Reworking a minibinder for a SPOR domain-containing protein, one variant at a time

The target is a SPOR domain-containing protein from Gammaproteobacteria, and the binder is a 75-residue minibinder.

Target sequence: MNTSELKQKLLEEGCNPNNFCIGSSGVMSDVYCLSENYGKWSIFYTERGLNSKPIYESRNEAEACEFYYNQIMAIEHWHNVGFFESDEPALKLQQELEFAGIKAIRNDMPPLKAGGPNIRRVFVIGKDIFKVKDMYASLPLKNA

Starting binder: MKLSEKEEKELDKISEKIIKNAKKAKKTGEKDIEKIFGGAAKKFPKLYSKRYMLNSPDKAYKLLKDYVYYLLGNN

All the structures here are computed, and so are the outcomes: each is a predicted change in binding, not a measured one.

The first variant makes three edits to the binder: F to L at position 44, K to E at position 65 and N to H at position 75. In the starting design, F44 on helix 3 packs against the target's L112. K65 on helix 4 hydrogen-bonds to the backbone of S29, and N75, at the chain's end, uses its backbone to reach N16 and its side chain to reach the backbone of L139. Predicted binding is reduced, so the starting design remains the incumbent. None of the three new residues keeps a steady contact with the target. The likely reason is that lost packing and lost hydrogen bonds add up, though the edits can't be told apart.

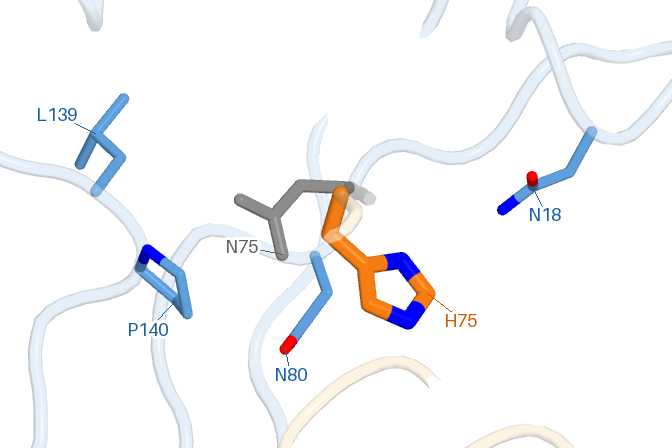
N to H at position 75 near the target's N18, N80, L139 and P140, with the old side chain in gray, the new one in orange and the target in blue. Dashes in these pictures mark polar contacts in a single prediction; the text follows the consensus of the predictions, so the two can differ.

The next variant pairs K to R at position 59 with N to I at position 74. K59, on helix 4, has no steady contact, and N74, in the tail, only grazes the target's N18. Predicted binding is essentially unchanged, and the incumbent stays. R59 does gain a hydrogen bond to the target's N107, but it also sits close to R121, another positive charge, which may cancel the benefit. I74 still only grazes N18.

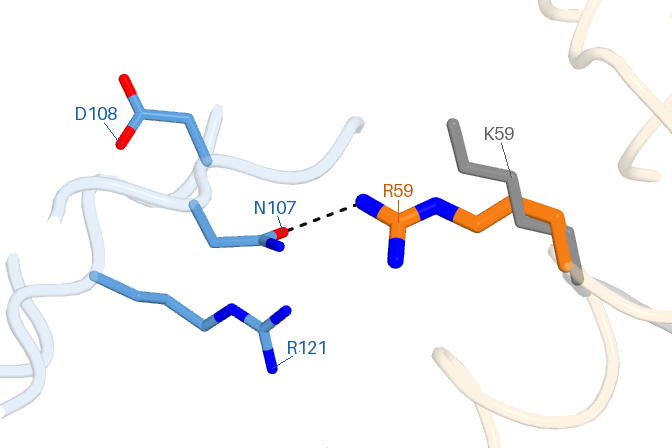
K to R at position 59, shown with the target's N107, D108 and R121.

Now E becomes K at position 16 and Y becomes R at position 67. E16, on helix 1, forms a salt bridge with the target's K113. Y67, in the middle of helix 4, lies against F83, M109 and L112. The predicted effect is strongly negative, and the edits are dropped. The model gives no trustworthy placement for this variant, so there are no new contacts to read. Chemistry offers a plausible account: K16 would face K113 with like charge, and R67 would put a charge where an aromatic ring met mostly greasy side chains.

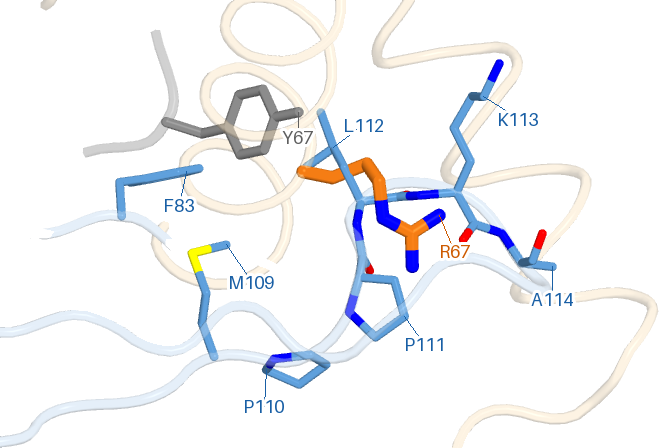
Y to R at position 67, laid onto the earlier design's pose, near the target's F83, M109, P110, P111, L112, K113 and A114.

Another variant changes I to L at position 33, at the start of helix 2, and L to Y at position 63 on helix 4. I33 packs on the target's S29, and L63 on M109. This one scores above the incumbent and replaces it. L33 now rests on M28, while Y63 covers both M109 and P110. The larger aromatic surface at 63 probably helps, but the two edits arrive together and can't be credited separately.

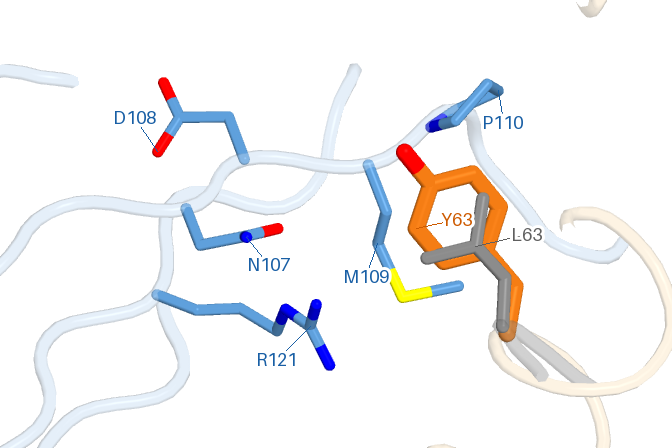
L to Y at position 63, with the target's N107, D108, M109, P110 and R121.

From this new incumbent, Y goes to F at position 52 and D to Q at position 66. Y52, on helix 3, packs on the target's P110 and P111 and hydrogen-bonds to the backbone of P111. D66, on helix 4, forms a salt bridge with R121. Predicted affinity is lower, and the incumbent holds. F52 keeps the proline packing but has no hydroxyl for the hydrogen bond, and Q66 has only a hydrogen bond to R121 in place of a charge pair. Either loss, or both, could be responsible.

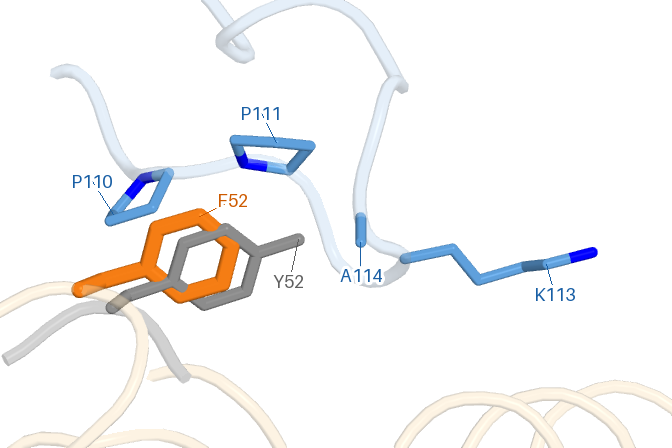
Y to F at position 52 beside the target's P110, P111, K113 and A114.

Next come R to M at position 51 and Y to K at position 67. R51, on helix 3, packs on the target's A114, and Y67 on F83 and L112. The pair is predicted to be very harmful and is not kept. Yet M51 and K67 are modelled touching the same residues as before, so the contact list alone doesn't explain the drop. One inference is that a lysine's charge is costly against F83 and L112.

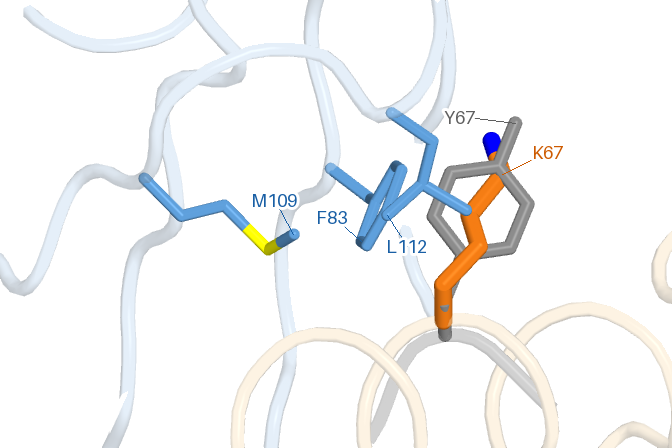
Y to K at position 67, shown with the target's F83, M109 and L112.

The next variant takes E to Q at position 16 and Y to N at position 63. In this incumbent E16 only brushes the target's K113, while Y63 packs on M109 and P110. It scores below the incumbent, which stays in place. Q16 has no steady contact, and N63 holds on to M109 but loses P110. A small polar side chain probably covers this patch less well than an aromatic one, though the lost charge at 16 may matter too.

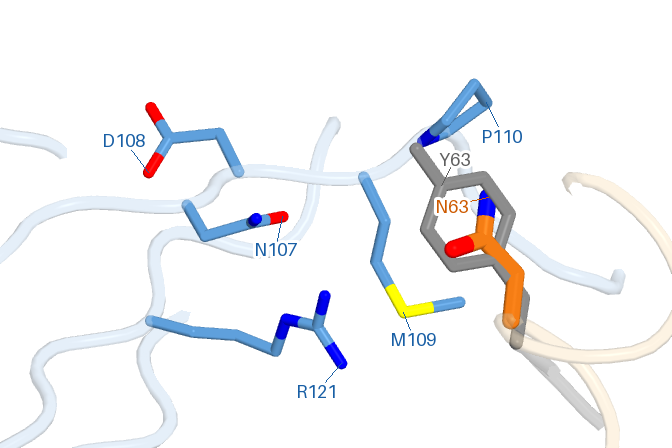
Y to N at position 63 near the target's N107, D108, M109, P110 and R121.

Three edits follow: D to N at position 12 and E to D at position 16, both on helix 1, and P to V at position 45 on helix 3. D12 and E16 only graze the target, at A114 and K113 respectively, and P45 has no steady contact. Predicted binding is improved, and this variant becomes the incumbent. N12 now packs on K113 and hydrogen-bonds to the backbone of A114, and D16 forms a salt bridge with K113. Those contacts probably contribute, but no variant separates the three edits. V45 still has no steady contact.

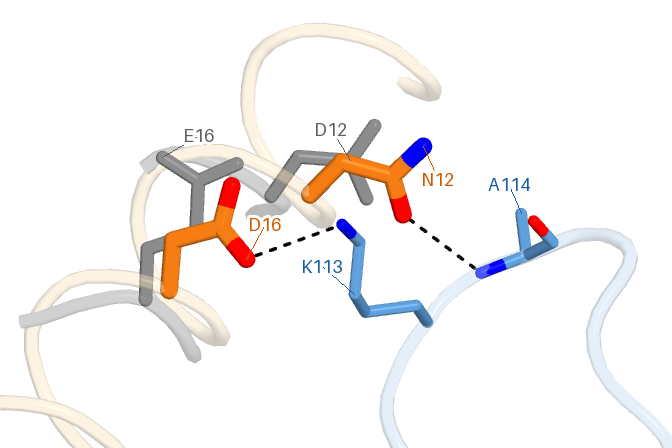
D to N at position 12 and E to D at position 16, with the target's K113 and A114.

Two helix 4 tyrosines change next, Y to F at position 63 and Y to L at position 67. Y63 packs on the target's M109 and P110, and Y67 on F83, M109, L112 and I119. The variant is predicted to be harmful, so the incumbent is unchanged. F63 keeps only M109, and L67 only L112. Leucine is smaller than tyrosine and not aromatic, which fits the lost coverage.

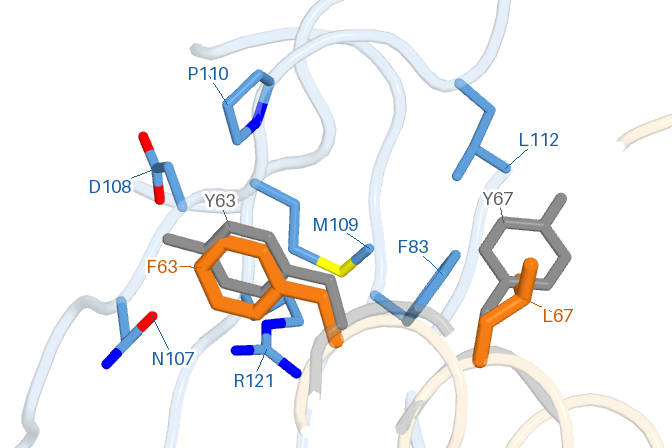
Y to F at position 63 and Y to L at position 67 among the target's F83, N107, D108, M109, P110, L112 and R121.

Y to L at position 67 returns, this time with A to P at position 41 on helix 3. A41 has no steady contact, and Y67 makes the same four as before. Predicted affinity falls again, and the edits are not carried forward. P41 touches nothing, and L67 again keeps only L112. The shrunken side chain at 67 is a likely cause, although a proline can also disturb a helix.

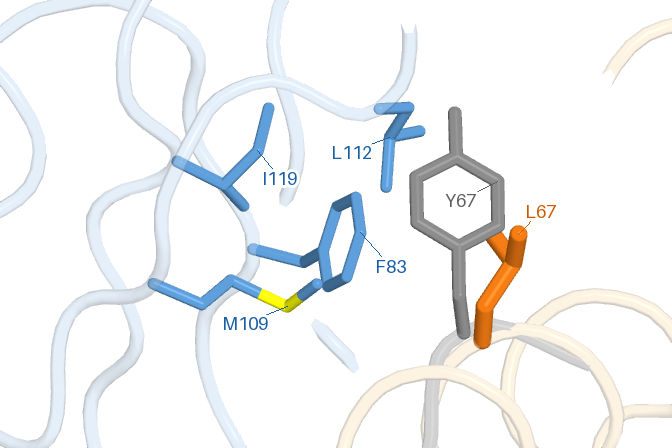
Y to L at position 67, shown with the target's F83, M109, L112 and I119.

The next variant repeats the pair Y to F at position 63 and Y to L at position 67, and adds N to K at position 12. N12 packs on the target's K113 and hydrogen-bonds to the backbone of A114. The predicted effect is strongly negative, and the incumbent remains. Because the same pair without the lysine fares less badly, the extra loss points to N12K. K12 sits close to K113, and their like charges probably repel.

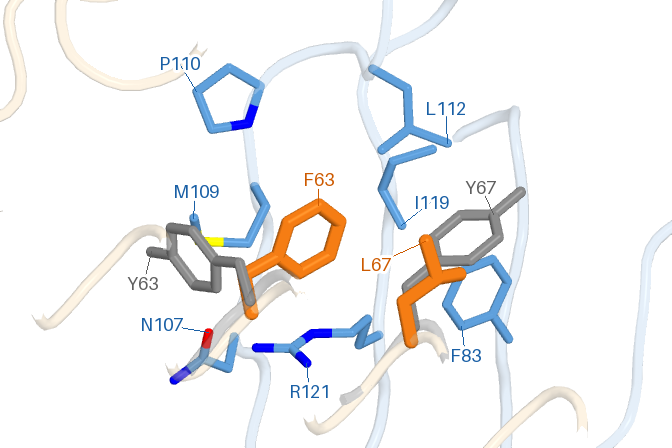
Y to F at position 63 and Y to L at position 67 near the target's F83, N107, M109, P110, L112, I119 and R121.

Now K goes to T at position 31, D to P at position 32 and Y to F at position 70. The first two sit in the loop before helix 2 and only graze the target's V27. Y70, late in helix 4, packs on F83, P140 and K142. The score barely moves, and the incumbent stays. T31 still grazes V27, P32 rests on G26, and F70 keeps all three of Y70's contacts. Y70 meets the target through packing alone, so losing its hydroxyl probably costs little.

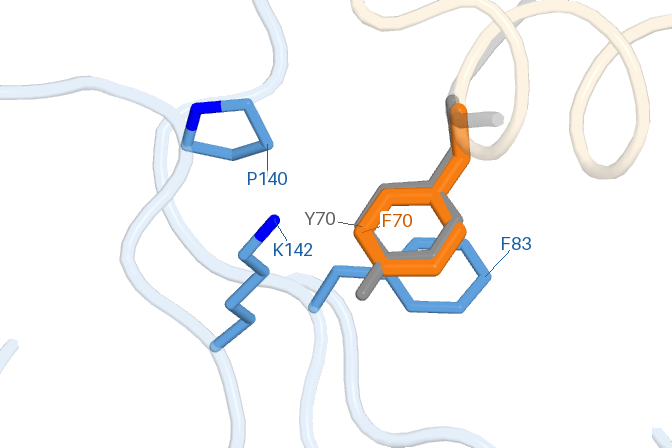
Y to F at position 70 against the target's F83, P140 and K142.

This variant combines Y to R at position 63 with N to I at position 75. Y63 packs on the target's M109 and P110. N75 packs on N80 and P140, and its backbone hydrogen-bonds to N16 and N80. Predicted binding is greatly reduced, and both edits are discarded. I75 keeps those backbone bonds and even packs on more residues, whereas R63 loses P110. That makes the charged, non-aromatic side chain at 63 the likelier problem, without proving it.

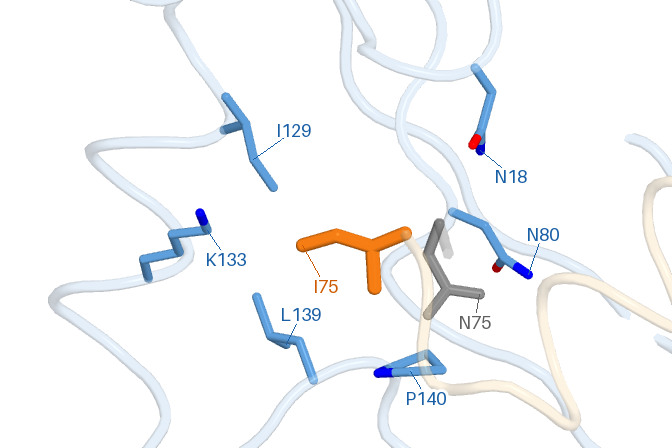
N to I at position 75, with the target's N18, N80, I129, K133, L139 and P140.

The next two edits are S to A at position 15 on helix 1 and R to Y at position 51 on helix 3. S15 packs on the target's L112 and hydrogen-bonds to its backbone, while R51 only grazes A114 and G115. The predicted effect is positive, and the variant becomes the incumbent. A15 still packs on L112 but gives up the hydrogen bond. Y51 packs on A114 and hydrogen-bonds to the backbone of G115. Those gains may outweigh the loss at 15, but the edits are not tested apart.

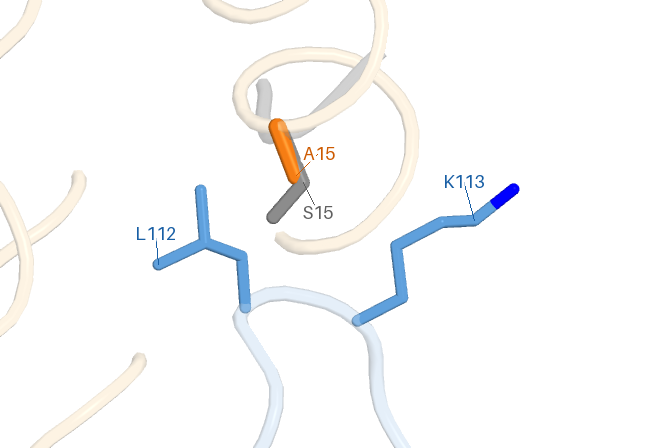
S to A at position 15, shown with the target's L112 and K113.

Here D becomes E at position 32 and Y becomes W at position 48. D32 packs on the target's V27. Y48, on helix 3, packs on P110, P111 and L112 and hydrogen-bonds to the backbones of both prolines. The variant scores far below the incumbent, which stays. E32 still packs on V27. W48 adds M109 but keeps only the hydrogen bond to P111, and Y51's bond to G115 disappears. Tryptophan's bulk may fit poorly here, since more packing brings no predicted gain.

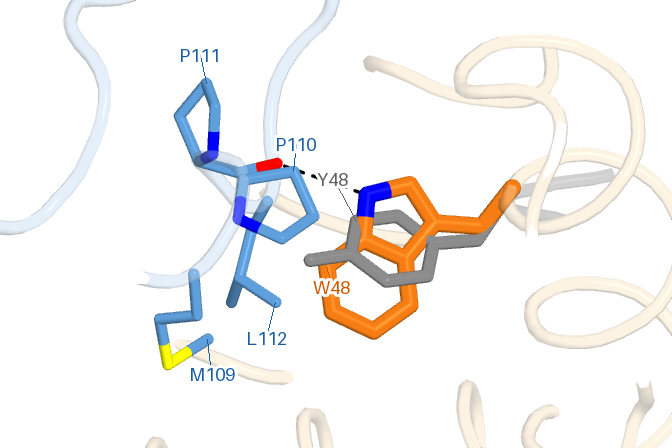
Y to W at position 48 near the target's M109, P110, P111 and L112.

Three edits come next: D to E at position 16, Y to L at position 67 and Y to K at position 69. D16 forms a salt bridge with the target's K113, Y67 packs on F83, M109 and L112, and Y69 on N18. The combination is predicted to be very harmful and is rejected. E16 keeps its salt bridge and K69 its packing on N18, but L67 loses M109. The smaller, non-aromatic residue at 67 is again a reasonable suspect, with K69's share unknown.

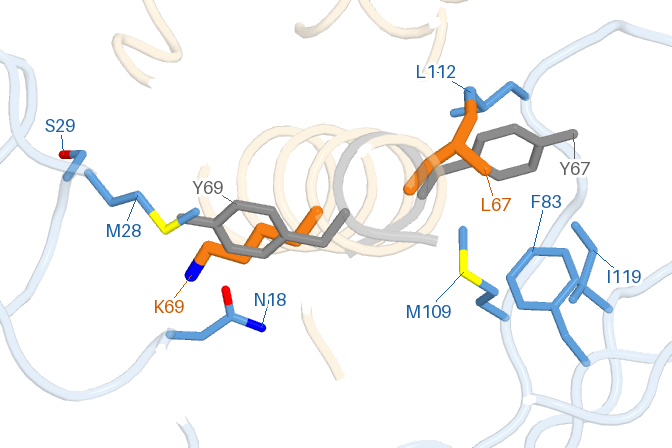
Y to L at position 67 and Y to K at position 69 among the target's N18, M28, S29, F83, M109, L112 and I119.

The following variant changes N to Q at position 12 and Y to D at position 48. N12 packs on the target's K113 and hydrogen-bonds to the backbone of A114, and Y48 has its proline contacts. Predicted affinity is much lower, and the incumbent is kept. Q12 preserves its contacts, but D48 has none, and the whole binder shifts on the target. A small charged residue probably can't replace tyrosine against prolines and L112.

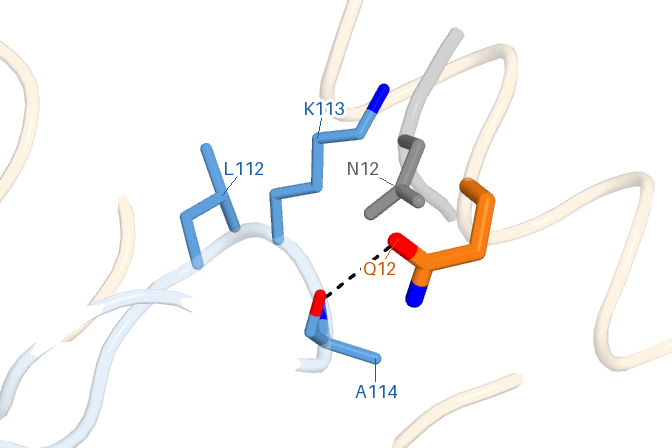
N to Q at position 12, with the target's L112, K113 and A114.

Two more helix 4 tyrosines change, Y to M at position 67 and Y to S at position 69. Y67 packs on the target's F83, M109 and L112, and Y69 on N18. Predicted binding is reduced, and the incumbent stands. M67 reaches the same three residues, while S69 only grazes N18. Either the lost aromatic ring at 67 or the small side chain at 69 could explain the result.

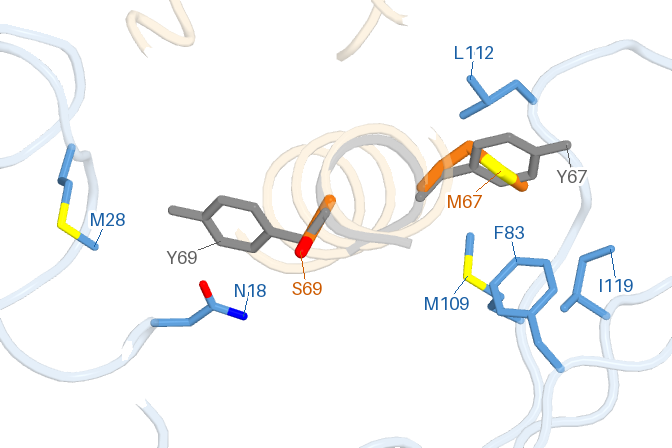
Y to M at position 67 and Y to S at position 69 near the target's N18, M28, F83, M109, L112 and I119.

Y to W at position 48 appears once more, now beside D to M at position 32. D32 packs on the target's V27, and Y48 again holds the two prolines and L112. The predicted effect is strongly negative, so neither edit is adopted. M32 only grazes V27, and W48 once more gains M109 while losing the hydrogen bond to P110. Tryptophan at 48 has now done badly with two different partners, which strengthens the suspicion against it without isolating it.

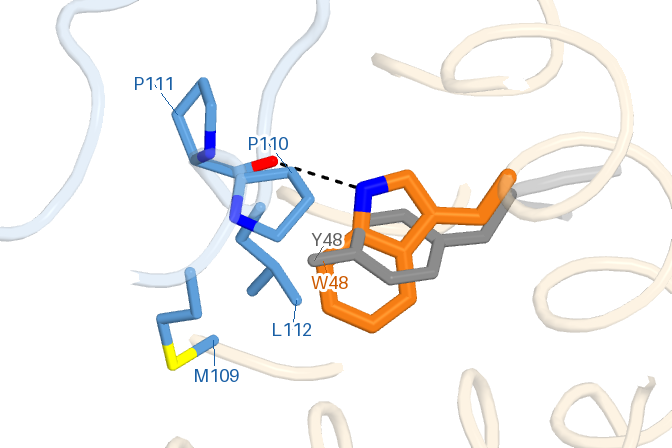
Y to W at position 48, shown with the target's M109, P110, P111 and L112.

The best design is therefore the variant that brought in A15 and Y51, built on the earlier gains at 12, 16, 33, 45 and 63. Its predicted binding is far better than the starting design's.

Best binder: MKLSEKEEKELNKIADKIIKNAKKAKKTGEKDLEKIFGGAAKKFVKLYSKYYMLNSPDKAYKYLKDYVYYLLGNN

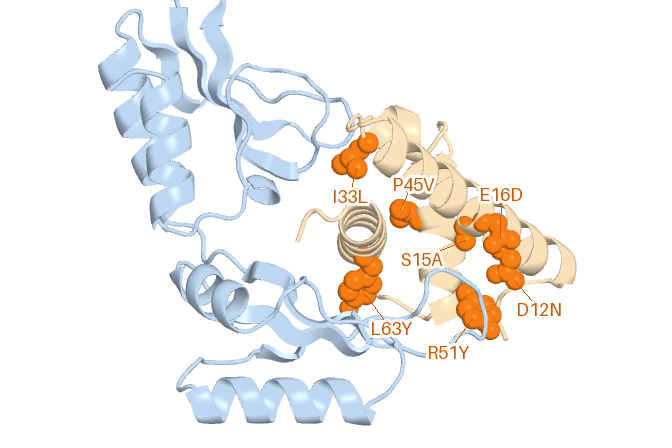
The whole complex, with the target in pale blue, the binder in pale orange and the side chains that differ from the start as orange spheres.

What does this target want from a binder? Above all, the predictions favor tyrosines against the stretch from M109 to L112 and the neighboring F83. Position 67 is the most consistent case: arginine, lysine, leucine and methionine all appear in variants that score worse, though always alongside other edits. Position 48 favors a tyrosine that can both pack on the prolines and hydrogen-bond to their backbones; variants with tryptophan or aspartate there fare much worse. Position 63 favors tyrosine too, since variants with asparagine, phenylalanine or arginine lose ground. At 52, keeping the hydroxyl looks prudent, while at 70 phenylalanine seems to serve as well as tyrosine.

Around K113, the predictions favor a negative charge at 16 and a neutral, polar asparagine at 12. Lysine at 12 is the clearest thing to avoid. Next to it, alanine at 15 and tyrosine at 51 are favored as a pair, with the credit unshared. D66 opposite R121, K65 at S29 and N75 at the tail are best left alone, though the evidence for each comes from mixed variants. The general advice is to meet the greasy, proline-rich surface with aromatic side chains that can also hydrogen-bond, to set negative charge against the target's lysine and arginine, and to keep positive charge away from both.